The surface this nanobody covers is made of the target's N-terminal strand, a small part of another strand, and the helical stretches alongside them. The target is a bacterial mRNA interferase toxin of the RelE/StbE family, from a type II toxin-antitoxin system. Every structure and every effect of an edit described here is inferred by computation, not measured.

Target sequence: MEIKFTNKAQKQYANLPHTIQKKVDKQIVFLLQDHRHPSLNAKKYSTATGDLWQARIDKSYRLYFFIENPHYIVVSVINHPK

Starting nanobody sequence: QVQLQESGGGLVQAGGSLRLSCAASGRTSSINSMGWFRQAPGKEREFVATINFLGGFTYYTDSVKGRFTISRDNAKNTVYLQMNSLKPDDTAVYYCAAITTNYIGATRASTYDYWGQGTQVTVSS

Computed backbone of the complex, before any changes:
Amino acid sequence: MEIKFTNKAQKQYANLPHTIQKKVDKQIVFLLQDHRHPSLNAKKYSTATGDLWQARIDKSYRLYFFIENPHYIVVSVINHPK
Amino acid sequence: QVQLQESGGGLVQAGGSLRLSCAASGRTSSINSMGWFRQAPGKEREFVATINFLGGFTYYTDSVKGRFTISRDNAKNTVYLQMNSLKPDDTAVYYCAAITTNYIGATRASTYDYWGQGTQVTVSS
């Protein structure tokens, strides 16, 4: 499996604080192994365009992706407002 | 277009070290990631390491993790592979590769668009 970022997700990632980027990098390593890796705390949401997956970065940040073999397509990396 | 040139290969005894360099030229501002692959005689080209240029994400194949370090000189469009604790099984032609598409952690040779000509690394016992 390989990971692609949409242009939007890449800009979001690039604009993250360096400390948050490193947390995302750690979760990317787990995602490359298995999207069901326990450290991801991944949740699936069914949508009209397919199943959207959410992985936890930390208390505030989330990573959102679709599975389109042989790729994970990361569509957003954002702060989850409370 | 992007052109890639590897250097730093050679003969080294087991336990030794080498540093490979890959200099990129041409439309280097479009490069998203660079990586290293290797091919031993009679084997398929295999992934070694990759570095993403935007966030600095690095990823390694398991057999080199902890021994090899991929790094980038931001000023020179040059990527390095520091190879420590070399083993005879590391003997191969090492290829530098680049992609311009928004991948992170790309490990398949078919994903990389641009390739160098390779540099031989030989590790003797």

Numbering is sequential along each chain, not by an antibody scheme. At the start, the binder's CDR3 loop runs along the target's first strand, with Asn102 and Ile104 pairing backbone to backbone with target Phe5 and Ile3. From CDR2, Phe57 and Tyr59 rest on a largely hydrophobic helical patch around target Val29 and Leu32. Each design is made from, and compared with, the best one so far, which we call the incumbent.

Applied to the starting binder, N102S in CDR3 is predicted to be detrimental to binding. Besides its backbone pairing, Asn102 hydrogen-bonds to target Asn7 and Gln10 and lies against Phe5. The serine design cannot be placed on the target with confidence, so its contacts are unknown. Serine is shorter and probably cannot span the polar partners that an amide reaches.

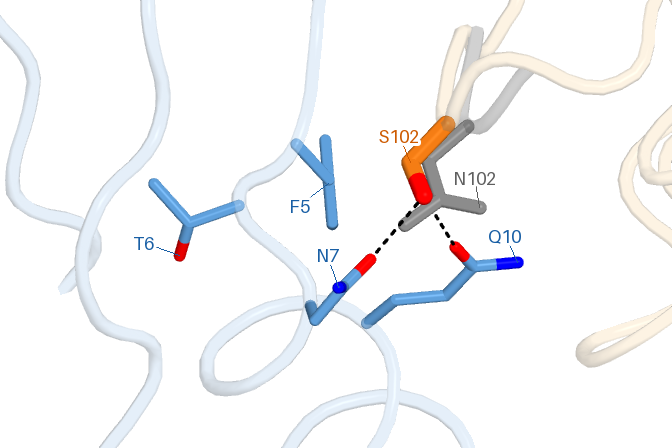
N102S beside target Phe5, Asn7 and Gln10, with the old side chain in gray, the new one in orange and the target's residues in blue. The close-ups each come from a single predicted structure, whose polar contacts are dashed; the text goes by what most predictions agree on, which may be fewer bonds.

Next come F57K and Y59M in CDR2 with I104V in CDR3, and predicted binding worsens sharply. Phe57 had covered target Asp25, Ile28, Val29 and Leu32, Tyr59 had shared the last two, and Ile104 had rested against Ile3, Phe5 and Ile28. No reliable pose emerges. Removing aromatic rings, adding a charge and trimming a methyl group could all weaken hydrophobic packing, but we cannot apportion the loss.

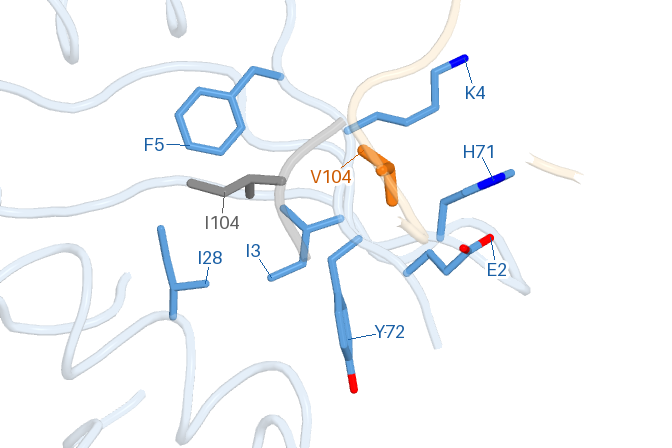
I104V laid onto the earlier design's pose, near target Ile3, Phe5 and Ile28.

For the design combining N32K, I104W and R108G, predicted affinity is lower than the incumbent's. Asn32 in CDR1 had only grazed target Gln10, Ile104 had lain on the hydrophobic patch beside the strand, and Arg108 in CDR3 had met Glu2 through packing and a backbone hydrogen bond. Charge, bulk and flexibility all change at once, and without a trustworthy pose no single edit can be blamed.

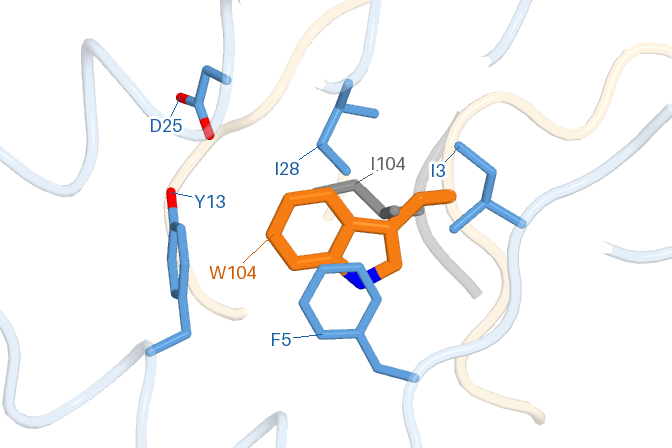
I104W among target Ile3, Phe5, Tyr13 and Ile28.

Introduce T111D in CDR3 and what you get is a steep decline in predicted binding. Thr111 had touched target Glu2 and hydrogen-bonded to it. The new design's placement is uncertain, but the chemistry suggests a cause: aspartate replaces a hydrogen-bond donor with a negative charge next to another carboxylate.

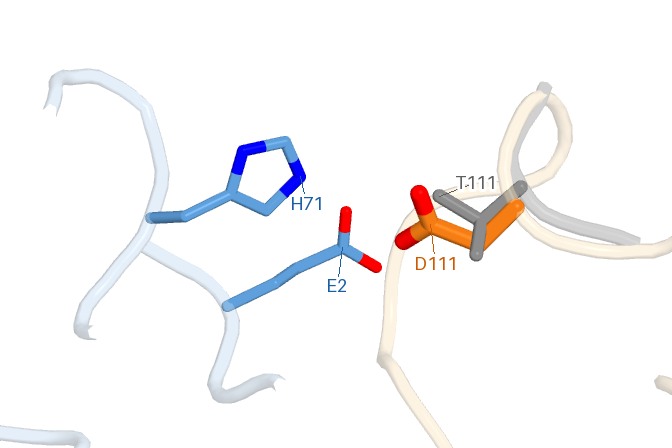
T111D laid onto the earlier design's pose, near target Glu2 and His71.

Y103G, also in CDR3, is predicted to be highly detrimental. The ring of Tyr103 lies across target Glu2, Lys4 and His71, and the residue hydrogen-bonds to His71. Glycine offers no side chain to cover these strand residues and may loosen the loop between its backbone pairings, which would explain why no convincing complex is found.

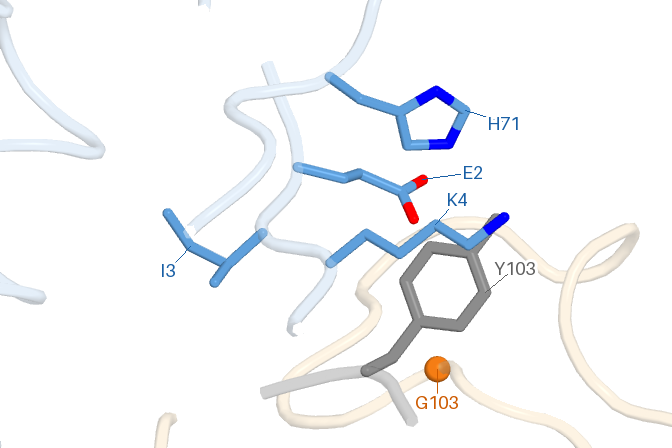
Y103G facing target Glu2, Lys4 and His71.

With G55Y in CDR2, modelled binding worsens greatly. Gly55 had only brushed target Tyr13 and Asp25, and the tyrosine design has no dependable pose. A glycine with little contact can still matter: there may be no room for a ring, or the loop may need a backbone shape that glycine adopts easily.

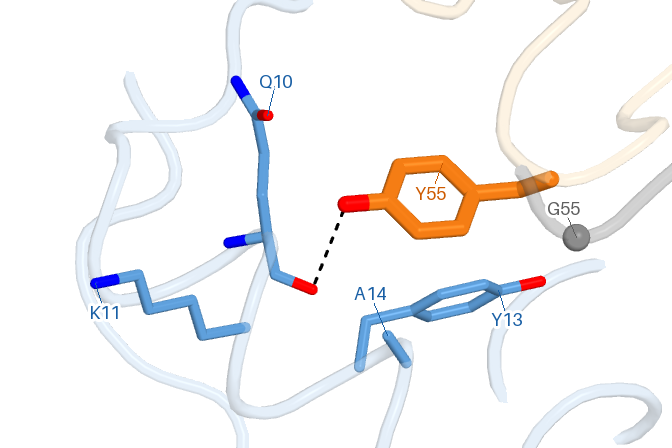
G55Y near target Gln10, Tyr13 and Ala14.

For L54R in CDR2, predicted affinity is higher than the incumbent's. Arginine leans on target Gln10 just as leucine did, presumably through its aliphatic stem. Elsewhere, Asn102 loses its hydrogen bond to Gln10 and Arg108 its backbone hydrogen bond to Glu2, so the contacts do not explain the gain. L54R is carried forward.

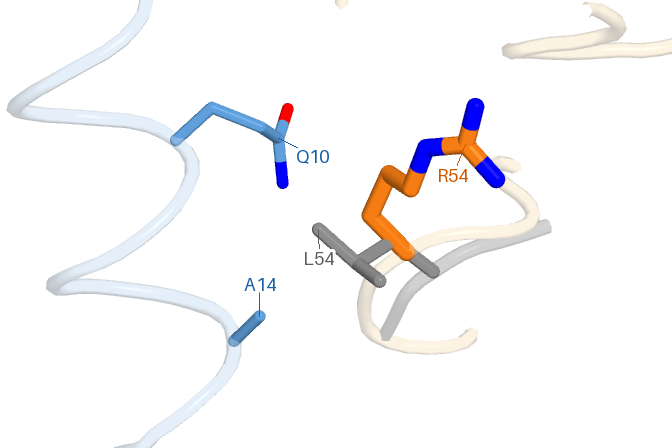
L54R beside target Gln10 and Ala14.

Introduce T111R and the prediction is an improvement in binding. Where threonine gave target Glu2 a hydrogen bond, arginine forms a salt bridge and still packs against it. Asn102 also regains its bond to Gln10, while Arg108 draws back from Glu2. Taken with the aspartate result, this suggests that position 111 responds to charge complementarity. The incumbent now carries L54R and T111R.

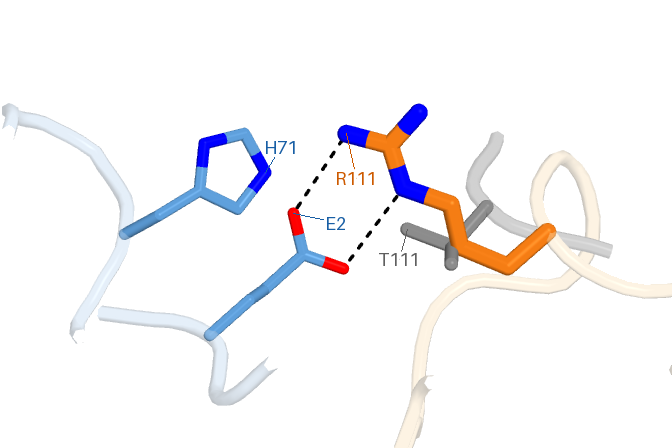
T111R beside target Glu2 and His71.

Applied to this incumbent, N52R in CDR2 is predicted to be very harmful to binding. Asn52 had only marginal contact with target Tyr13, and the arginine design yields no credible pose. Lost contacts hardly account for so large a drop, though a long, charged side chain may crowd this part of the interface.

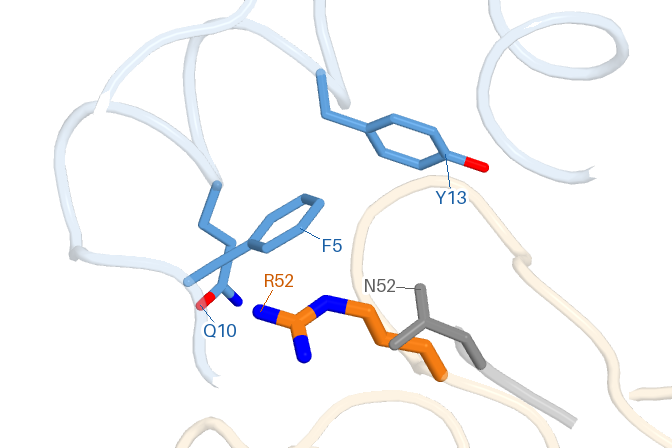
N52R near target Phe5, Gln10 and Tyr13.

The next edit is G56M in CDR2, and computed binding falls a long way. Gly56 had skimmed target Tyr13 and Asp25, and the methionine design cannot be positioned reliably. In this sequence the loop may accommodate the added side chain poorly, but the contacts give no clear reason.

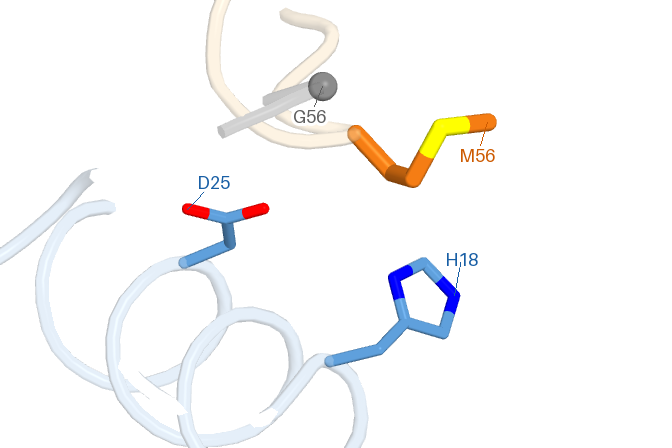
G56M near target His18 and Asp25.

For I104W on its own, predicted affinity is similar to the incumbent's. Here Ile104 rests against target Ile3, Phe5, Tyr13 and Ile28. Tryptophan keeps the backbone pairing with Ile3 and the packing on Phe5 and Tyr13, gives up packing on Ile3 and Ile28, and adds a hydrogen bond to Gln10, as its indole NH allows. The exchange appears roughly even, and the incumbent stays.

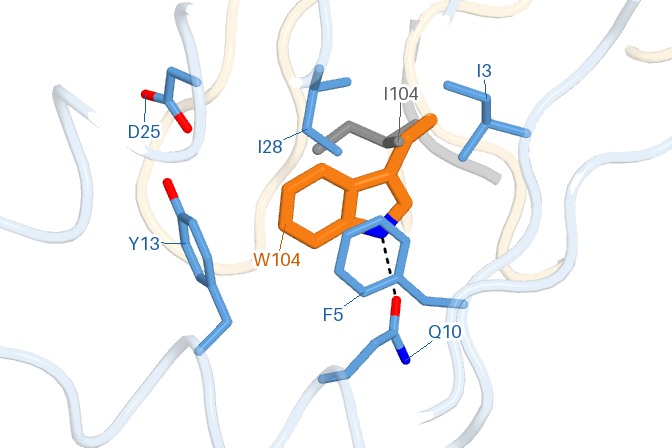
I104W among target Ile3, Phe5, Gln10, Tyr13 and Ile28.

Introduce N32D, G56R and F57L together and you get a large decline in predicted binding. In the incumbent, Asn32 hydrogen-bonds to target Gln10, Gly56 sits lightly by Tyr13 and Asp25, and Phe57 spreads over the helix from Asp25 to Leu32. The new pose is unresolved. Losing an amide donor, adding a bulky charge and shrinking the hydrophobic cover are all plausible costs, and this design cannot separate them.

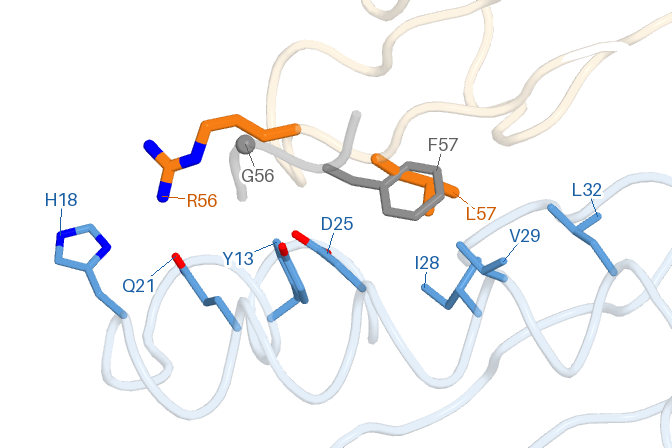
F57L and G56R near target Tyr13, Asp25, Ile28, Val29 and Leu32.

Y103E is predicted to be strongly detrimental, and it leaves no well-defined complex. The packing of Tyr103 on target Glu2, Lys4 and His71 and its hydrogen bond to His71 are again at stake. Glutamate might in principle pair with Lys4, but it also brings negative charge near Glu2. Since glycine fares badly too, the simplest inference is that the tyrosine's broad ring matters.

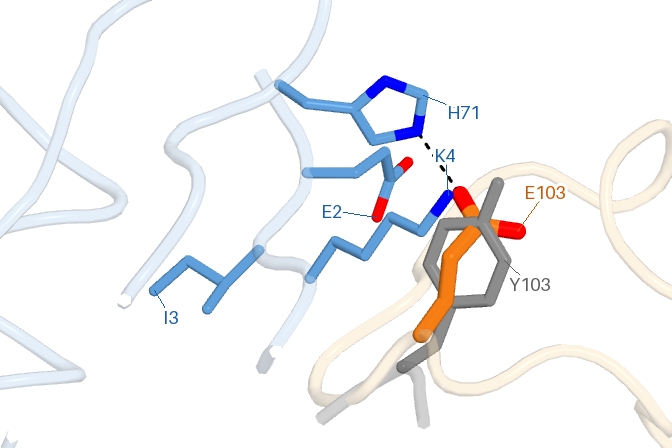
Y103E facing target Glu2, Lys4 and His71.

When the edit is R108N, modelled binding worsens severely. Arg108 is scarcely in contact with target Glu2 in the incumbent, yet the asparagine design has no secure placement. Direct contacts do not explain this. The positive charge may attract Glu2 from a distance, or the arginine may help shape CDR3.

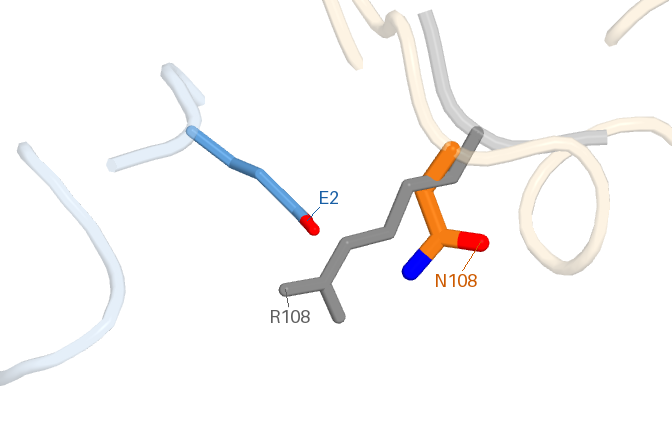
R108N near target Glu2.

For R111P, predicted affinity is far lower than the incumbent's. Arg111 had packed against target Glu2 and formed a salt bridge with it. Proline cannot supply that charge, and it also constrains the backbone and removes its NH. The pose is too uncertain to tell which matters more.

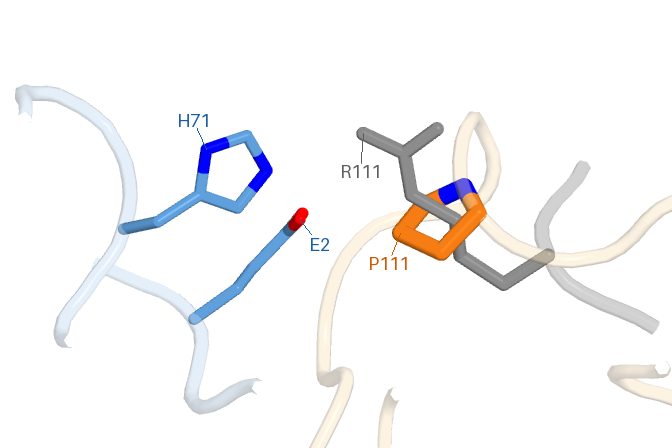
R111P near target Glu2 and His71.

Introduce R54I, G56M and I104W together and the prediction is an improvement in binding. Ile54 packs against target Gln10 as arginine did, and Met56, like glycine, only grazes Tyr13 and Asp25. Trp104 again trades packing on Ile3 and Ile28 for a hydrogen bond to Gln10, keeping its other contacts. Elsewhere, Arg108 gains a salt bridge with Glu2, and Phe57 loses touch with Leu32.

All three edits are carried forward. Alone, G56M is predicted to be very harmful and I104W neutral, while R54I is never tested by itself, so the credit belongs to the combination. An edit's effect can depend on the rest of the sequence.

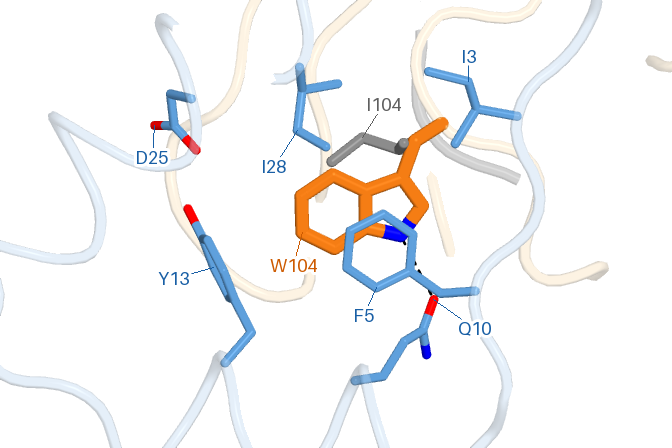
I104W, here accompanied by R54I and G56M, among target Ile3, Phe5, Gln10 and Tyr13.

This design is the best overall. It differs from the start by L54I, G56M, I104W and T111R, has a confidently modelled interface, and is predicted to bind far better than the starting nanobody.

Its sequence: QVQLQESGGGLVQAGGSLRLSCAASGRTSSINSMGWFRQAPGKEREFVATINFIGMFTYYTDSVKGRFTISRDNAKNTVYLQMNSLKPDDTAVYYCAAITTNYWGATRASRYDYWGQGTQVTVSS

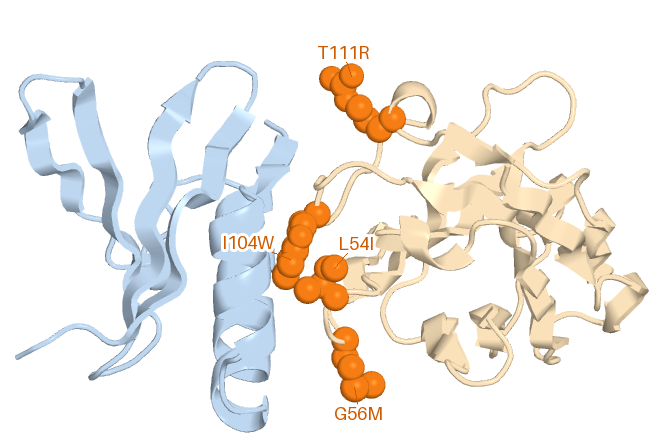
The whole final complex, with the target in pale blue, the binder in pale orange and the side chains that differ from the start as orange spheres.

What the predictions favor against this target is a CDR3 that pairs its backbone with target Ile3 and Phe5 through binder positions 104 and 102. Position 102 suits an amide that reaches target Asn7 and Gln10, and position 103 a tyrosine lying across Glu2, Lys4 and His71. Position 104 takes isoleucine or tryptophan against Phe5 and Tyr13. Target Glu2 favors positive charge, supplied by arginines at binder positions 108 and 111.

Outside CDR3, the best design keeps aromatic rings at 57 and 59 on the helical patch of target Ile28, Val29 and Leu32, and Asn32 as a partner for Gln10, although these positions are only ever edited in groups. Position 54 packs on Gln10 with leucine, arginine or isoleucine.

The predictions argue against aspartate or proline at 111, serine at 102, removing the ring at 103 and replacing Arg108 with asparagine. They also disfavor bulky side chains at 52 and 55, even though those positions make little contact. Methionine at 56 is favored only in the company of Ile54 and Trp104.